The starting design is a 122-residue nanobody that sits against a strand and a helix of CpcD, a protein from cyanobacteria.

Target sequence: MLLFTVEELEQRGIPYNQKSQFVFQGRLFTKTISFSQRIRETAIELYKSYLNSGVFCMLVETPEYVTICRQK

Starting nanobody: QVQLVESGGGSVQAGGSLRLSCAASGSISRIYMLGWYRQAPGKQRELVAAIFSDGSTLYADFVKGRFTISRDNAKNTVYLQMNSLKPEDTAVYYCKALVIIDEDSRIVDAYWGQGTQVTVSS

In silico complex, binder last:
């Protein structure tokens, strides 16, 4: 499962907070929607469903929310 | 606030069809996703199908083309057409909405319907 904190991405030199899109491992991702941490499991479930349907994505989280990022 | 009312559940024999409906009311312009989940006795709720505000859809692997989610925007209603039903499809089916609660941060929260029973006999 591709799950990272915003801090982990920034430590890898990815300027996650600066734009609505970013590059990770040669792929362009766009931020779609953020889920409150109360429903974090819903974000994970949708992530798994996206992967199973052939949509490449990753999860990026802070203590307050989790965001699904989809490959463009 | 969003209110969700499911209907269309019932009993059918294996191989049969049912059509579930979920009527949404309230702050419907803020709905990001409407989806169907199910829960069989002793199991966790699981996603069946979802439709997003942009019209795109997702299906669980176990659906394998048997179910179709669709939307009637004029009625603010989503449907789950369930064909080729199997006994393992027996569950309570729930409608779920993800609703944007903060437009600036684009954060969603979840609302659930009450559920409708689907029973498939062999």
């Amino acid at each position: 499962m591709l799950l990272f904190t915003v801090e982990e991405l920034e430590q890898r030199g990815i300027p996650y907070n600066q734009k609505s899109q970013f590059v990770f491992q040669g792929r362009l991702f766009t931020k779609t929607i953020s889920f409150s941490q109360r429903i974090r499991e819903t974000a994970i479930e949708l992530y798994k469903s996206y992967l199973n349907s052939g949509v490449f994505c990753m999860l990026v989280e802070t203590p307050e929310y989790v965001t699904i990022c989809r490959q463009k | 606030q969003v209110q969700l009312v499911e209907s269309g559940g019932g009993s059918v024999q294996a191989g049969g069809s049912l059509r579930l409906s979920c009527a949404a009311s309230g702050s419907i312009s803020r709905i990001y996703m409407l989806g169907w989940y199910r829960q069989a006795p002793g199991k966790q709720r699981e996603l069946v199908a979802a439709i997003f505000s942009d019209g795109s859809t997702l299906y669980a692997d176990f659906v394998k083309g048997r179910f179709t989610i669709s939307r009637d925007n004029a009625k603010n209603t989503v449907y789950l057409q369930m064909n080729s039903l199997k006994p393992e499809d027996t569950a309570v089916y729930y409608c779920k909405a993800l609703v944007i609660i903060d437009e600036d941060s684009r954060i969603v929260d979840a609302y659930w319907g009450q559920g409708t029973q689907v029973t498939v006999s062999s």

Numbering is sequential along each chain, and residues are the nanobody's unless marked as the target's. In CDR3, Arg106 and Val108 pair with the target strand through backbone hydrogen bonds, while Tyr32 of CDR1 rests on target Ile33. Met33, Tyr37, Leu47, Leu58 and Lys96 meet the helix. Every structure and binding effect here is computed, not measured.

## Step 1

Problem. Asp109 forms a salt bridge with target Arg38. Does Asp109 to Tyr help or harm predicted binding?

Solution. It harms it, so the starting design remains the current lead. Tyrosine only grazes target Arg38, and Val108 loses its backbone bond to target Ser36. The arginine probably favors an acidic partner.

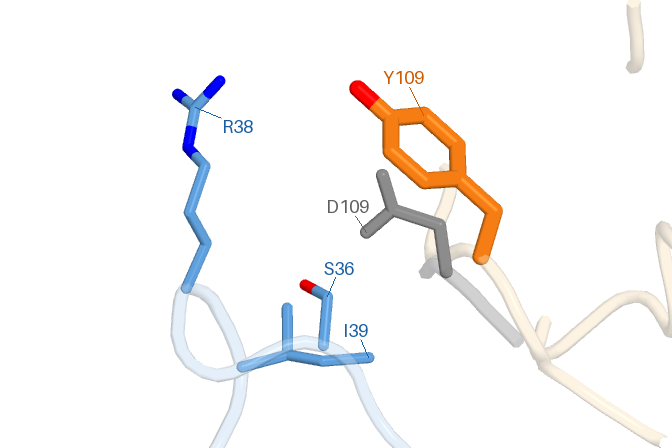
Asp109 to Tyr, with the old side chain gray, the new one orange, and target Ser36, Arg38 and Ile39 blue. Only one of the repeated predictions is pictured each time, with dashes for its possible hydrogen bonds; some don't hold up in repeat predictions, and the text doesn't count them.

## Step 2

Problem. The edits are Leu58 to Met, Lys96 to His, Arg106 to Val and Ala110 to Trp. The old residues touch, respectively, target Ser49 and Tyr50, Thr42, Ile33 and Ser34, and Ile39. Gain, loss or neutral?

Solution. A large predicted loss. The nanobody cannot be placed reliably, so no single edit can be blamed.

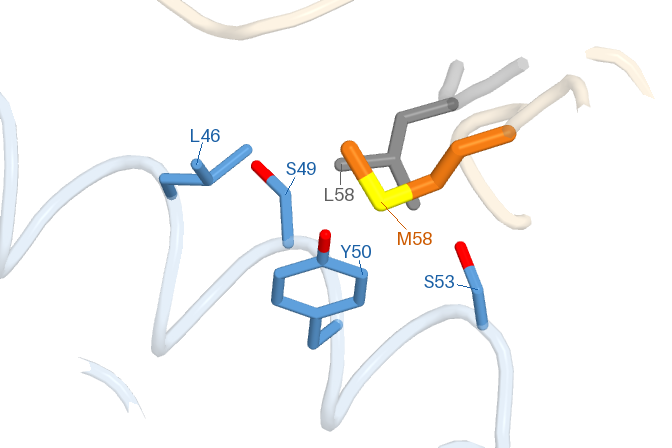
Leu58 to Met beside target Leu46, Ser49 and Tyr50.

## Step 3

Problem. Ile100 brushes target Ile33. What does Ile100 to Glu do?

Solution. It leaves modelled binding about unchanged and is not kept. Glutamate makes equally little contact, which may explain why the charge is tolerated.

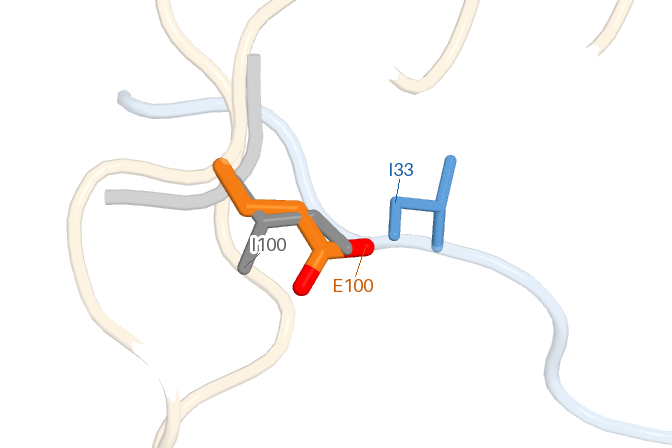
Ile100 to Glu near target Ile33.

## Step 4

Problem. Tyr32 lies against target Ile33. Does Tyr32 to Asn help or harm?

Solution. It harms predicted binding. Asparagine still reaches target Ile33, but Arg106 no longer does. A small polar side chain probably covers this hydrophobic residue less well than a ring.

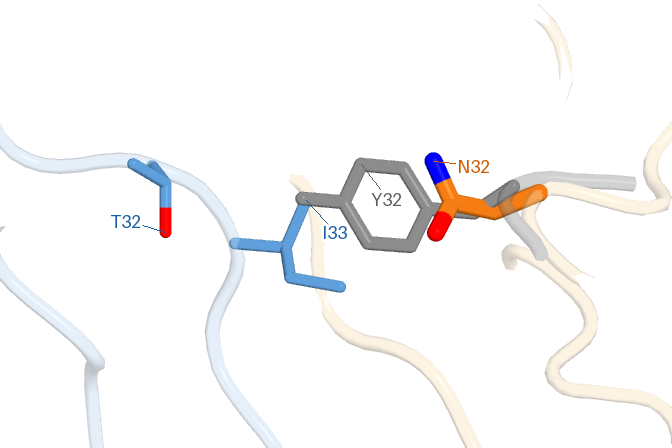
Tyr32 to Asn beside target Thr32 and Ile33.

## Step 5

Problem. Consider Tyr32 to Lys, Leu98 to Ile, Arg106 to Ile and Ile107 to Lys. Tyr32 and Arg106 touch target Ile33, Leu98 meets target Phe35 and Thr42, and Ile107 meets target Ser36. Gain, loss or neutral?

Solution. A large computed loss, with no dependable pose. The lysines may suit this largely nonpolar patch poorly, but no edit is isolated.

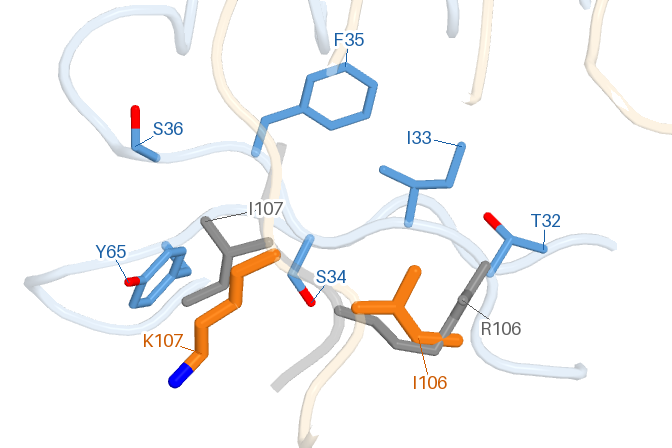
Arg106 to Ile and Ile107 to Lys, with target Thr32 through Ser36 and Tyr65.

## Step 6

Problem. Val108 nestles against target Ile33 and Phe35 and bonds to the backbone of target Ser34 and Ser36. What does Val108 to Tyr do?

Solution. It severely impairs predicted binding, leaving the nanobody's position uncertain. The ring is probably too bulky to let the backbones pair.

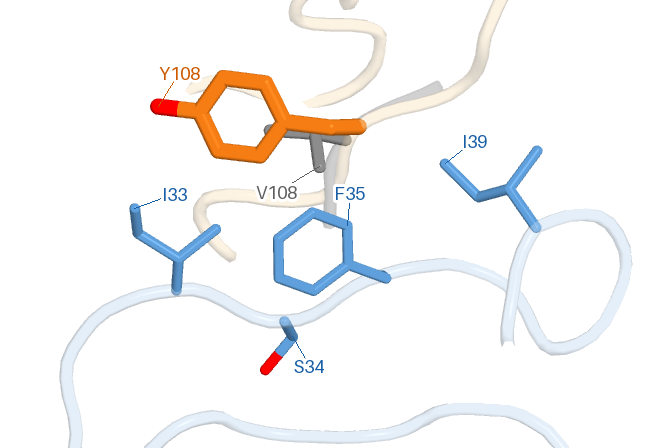
Val108 to Tyr among target Ile33, Phe35 and Ile39.

## Step 7

Problem. Ile107 touches target Ser36, and Ala110 touches target Ile39. Do Ile107 to Leu and Ala110 to Gln help or harm?

Solution. They help predicted binding, and both enter the current lead. Leu107 adds contacts with target Phe35 and Tyr65, while Gln110 hydrogen-bonds to target Thr42. Lys96 and Leu98 give up their hold on that threonine, and Met33 leaves target Leu46. The added hydrophobic packing, the new bond or both may be responsible.

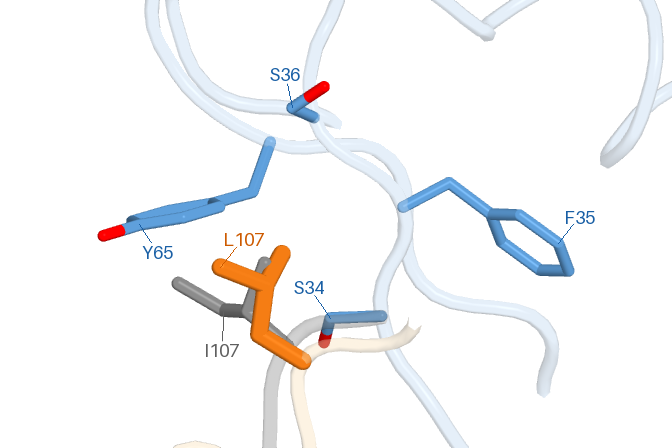
Ile107 to Leu beside target Phe35, Ser36 and Tyr65.

## Step 8

Problem. Phe52, in CDR2, rests on target Leu46 and Tyr50. Is Phe52 to Ile a gain, a loss or neutral?

Solution. A predicted gain, carried forward. Ile52 keeps only target Tyr50, but Tyr32 now hydrogen-bonds to that tyrosine, Asp54 forms a salt bridge with target Arg70, and the Tyr59 backbone bonds to target Asn52. The smaller side chain may let its neighbors settle closer.

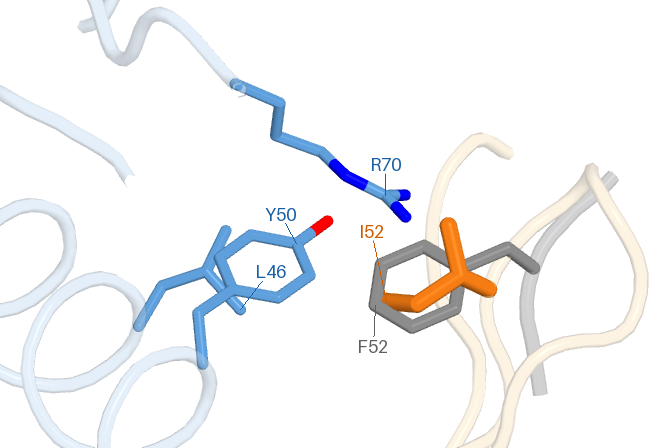
Phe52 to Ile with target Leu46, Tyr50 and Arg70.

## Step 9

Problem. The edits are Ile52 to Trp, Leu98 to Ile, Leu107 to Tyr and Val108 to Leu. Ile52 touches target Tyr50, and the other three surround target Phe35. What happens to binding?

Solution. It is predicted to be greatly impaired, and no reliable pose emerges. Three side chains grow, so crowding is plausible, though their effects cannot be separated.

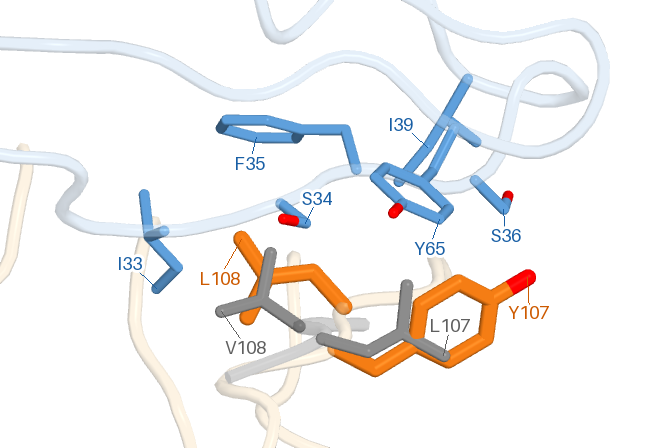
Val108 to Leu and Leu107 to Tyr, with target Ile33, Phe35 and Tyr65.

## Step 10

Problem. Lys96 now only skims target Thr42 and Glu45, while Asp109 pairs with target Arg38. Do Lys96 to Arg and Asp109 to Ser help or harm?

Solution. They harm modelled binding. Arg96 gains a hydrogen bond to target Thr42 as Gln110 loses its own, and Ser109 finds no lasting partner. The missing salt bridge is a likely contributor, as in step 1.

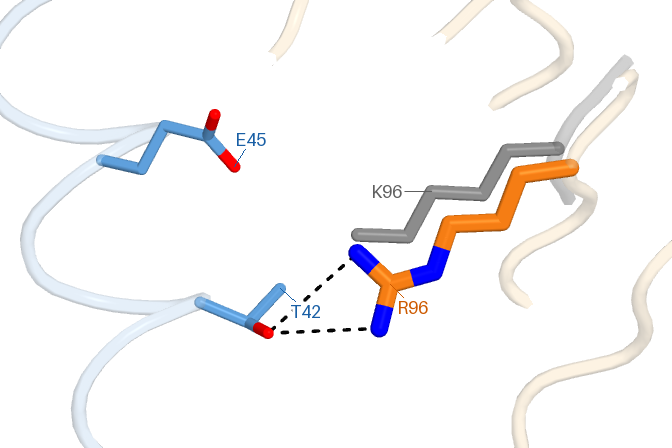
Lys96 to Arg near target Thr42 and Glu45.

## Step 11

Problem. Consider Tyr32 to Phe, Lys96 to Leu, Ser105 to Phe and Val108 to Ala. Tyr32 bonds to target Tyr50, Val108 touches target Ile33 and Phe35, and the other two make marginal contact. Gain, loss or neutral?

Solution. A predicted loss. Phe32 lacks the hydroxyl for the bond to target Tyr50, Ile52 loses that residue too, and Asp61 loses a bond to target Asn52. Ala108 keeps valine's contacts, and Leu96 and Phe105 stay marginal. The missing hydroxyl is a suspect, but is not tested alone.

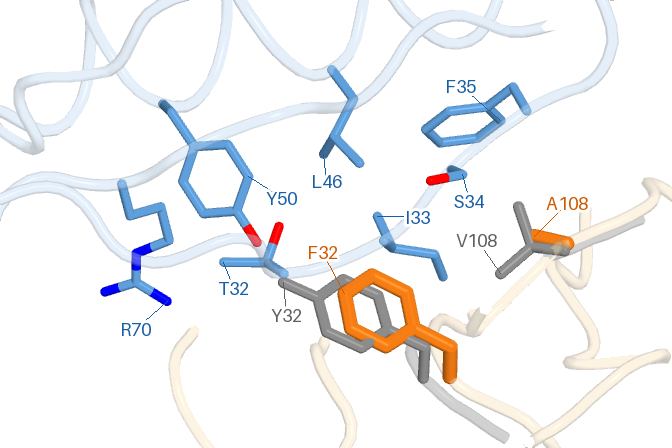
Val108 to Ala and Tyr32 to Phe, with target Ile33, Phe35 and Tyr50.

## Step 12

Problem. The edits are Ser29 to Phe, Asp104 to Ala, Arg106 to Ser and Asp109 to Glu. The first two positions have no stable contact, Arg106 runs along target Thr32 through Ser34, and Asp109 pairs with target Arg38. What do the edits do?

Solution. They enhance predicted binding, and all four join the current lead. Ser106 loses arginine's bond to the target Thr32 backbone but keeps the strand pairing, Glu109 keeps the salt bridge, and Phe29 and Ala104 remain unengaged. These contacts do not explain the improvement.

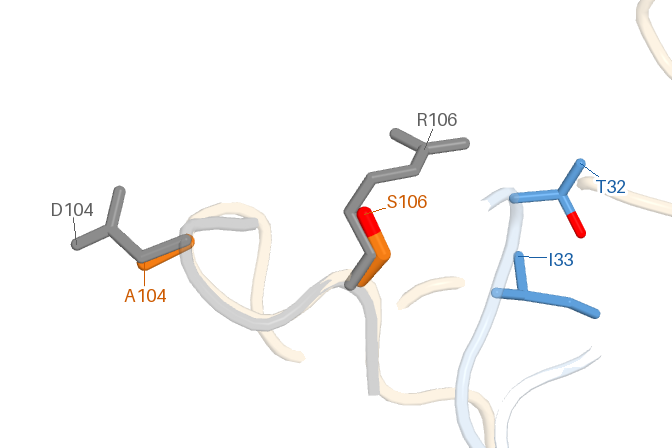
Arg106 to Ser and Asp104 to Ala, with target Thr32 and Ile33.

## Step 13

Problem. Tyr32 touches target Thr32 and Ile33 and bonds to target Tyr50, while Leu107 lies on target Phe35 and Tyr65. Do Tyr32 to Met and Leu107 to Ile help or harm?

Solution. They greatly harm computed binding. Met32 keeps only target Ile33, Ile52 leaves target Tyr50, and Ser106 loses its backbone bond to target Ser34. Ile107 still reaches both rings, which suggests that losing tyrosine matters more.

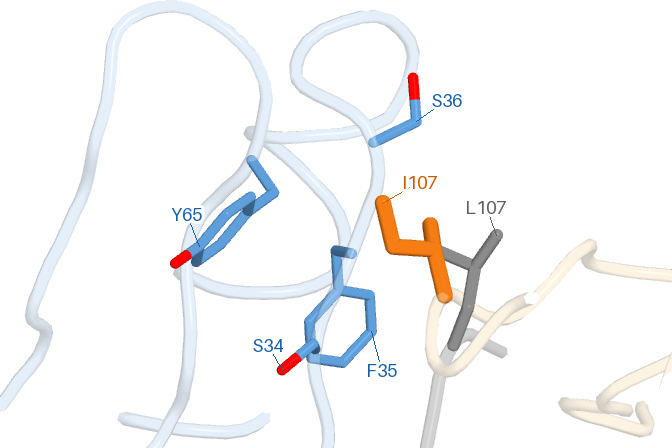
Leu107 to Ile beside target Ser34, Phe35, Ser36 and Tyr65.

## Step 14

Problem. Lys96 grazes target Thr42 and Glu45. Is Lys96 to Leu alone a gain, a loss or neutral?

Solution. About neutral in the prediction, so lysine stays. Leucine hardly reaches target Thr42, although Met33 regains target Leu46 and Tyr37 regains target Glu45. Position 96 seems to contribute little in the current lead.

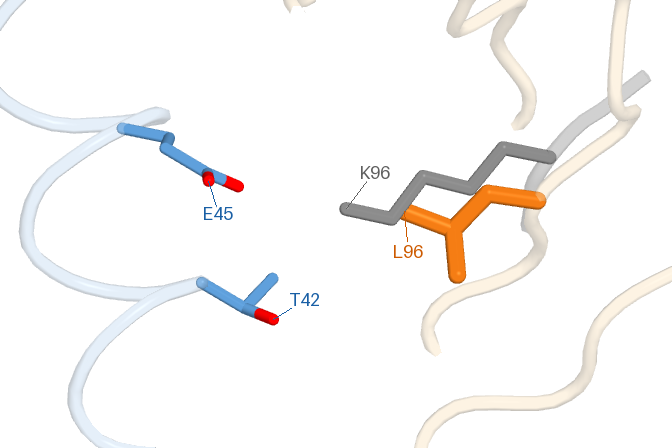
Lys96 to Leu near target Thr42 and Glu45.

## Step 15

Problem. Consider Leu58 to Met, Leu98 to Ile, Leu107 to Tyr and Glu109 to Tyr. Leu58 touches target Tyr50, the other leucines touch target Phe35, and Glu109 pairs with target Arg38. What happens to binding?

Solution. It is expected to be severely impaired, and the pose is too uncertain to read. Removing the acid may contribute, as may the three packing edits.

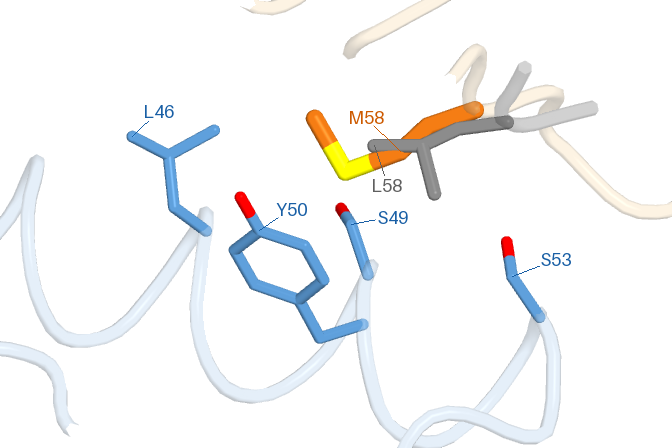
Leu58 to Met with target Ser49, Tyr50 and Ser53.

## Step 16

Problem. Tyr32 spans target Thr32, Ile33 and Tyr50. Does Tyr32 to Thr help or harm?

Solution. It sharply harms predicted binding. Threonine only brushes target Ile33 and makes no bond to target Tyr50, which Ile52 also loses. It is probably too short to link strand and helix.

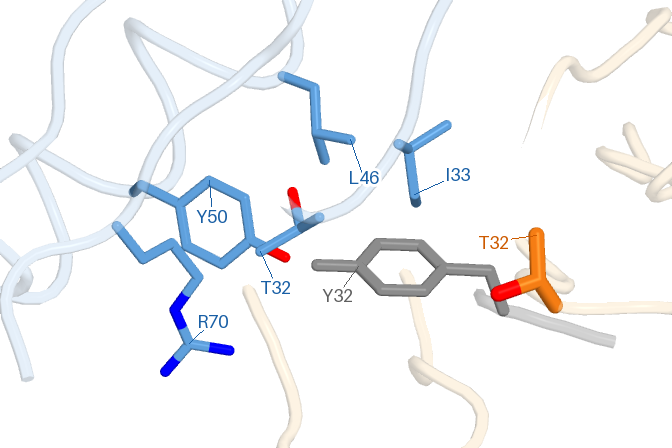
Tyr32 to Thr among target Thr32, Ile33 and Tyr50.

## Step 17

Problem. Tyr32 to Trp comes with three reversions: Ile52 to Phe, Ser106 to Arg and Leu107 to Ile. Tyr32 and Ile52 hold target Tyr50, Ser106 pairs with target Ser34, and Leu107 touches target Phe35 and Tyr65. Gain, loss or neutral?

Solution. A predicted loss. Trp32 and Phe52 reach target Leu46, but the hydrogen bond to target Tyr50 and the Asp54 bridge to target Arg70 disappear, and Ile107 makes little contact. This probably undoes some earlier gains, though no edit is isolated.

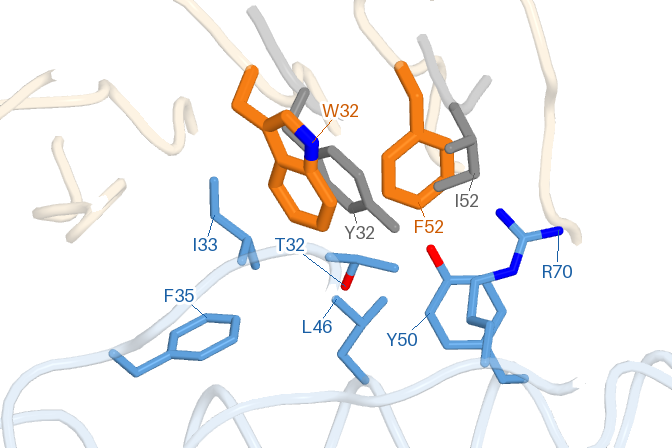
Tyr32 to Trp and Ile52 to Phe, with target Ile33, Leu46, Tyr50 and Arg70.

## The final design

The lead from step 12 is the best overall, with a confidently modelled interface and far better predicted binding than the start. It carries Ser29 to Phe, Phe52 to Ile, Asp104 to Ala, Arg106 to Ser, Ile107 to Leu, Asp109 to Glu and Ala110 to Gln.

Final sequence: QVQLVESGGGSVQAGGSLRLSCAASGSIFRIYMLGWYRQAPGKQRELVAAIISDGSTLYADFVKGRFTISRDNAKNTVYLQMNSLKPEDTAVYYCKALVIIDEASSLVEQYWGQGTQVTVSS

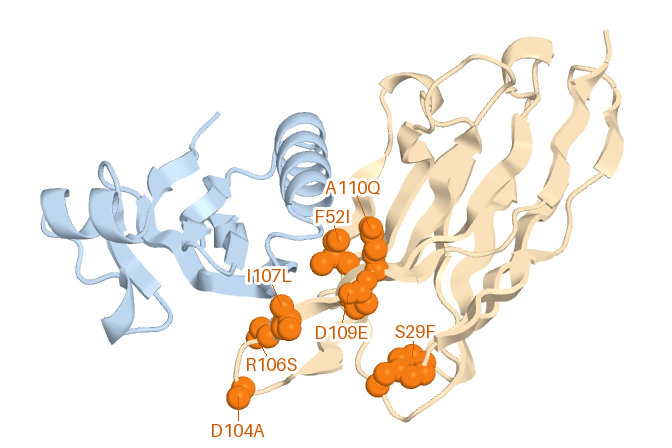
The final complex, with the target pale blue, the nanobody pale orange and the changed side chains as orange spheres.

The predictions favor a CDR3 whose backbone pairs with target Ser34 at positions 106 and 108, with a compact Val108 and leucines at 98 and 107 around target Phe35. They favor an acid at 109 for target Arg38, and possibly glutamine at 110 for target Thr42. Toward the helix, they favor Tyr32 linking target Ile33 to target Tyr50, a medium-sized hydrophobic residue at 52, and Asp54 facing target Arg70. They argue against replacing Tyr32, removing the charge at 109, or placing a bulky ring at 52 or 108.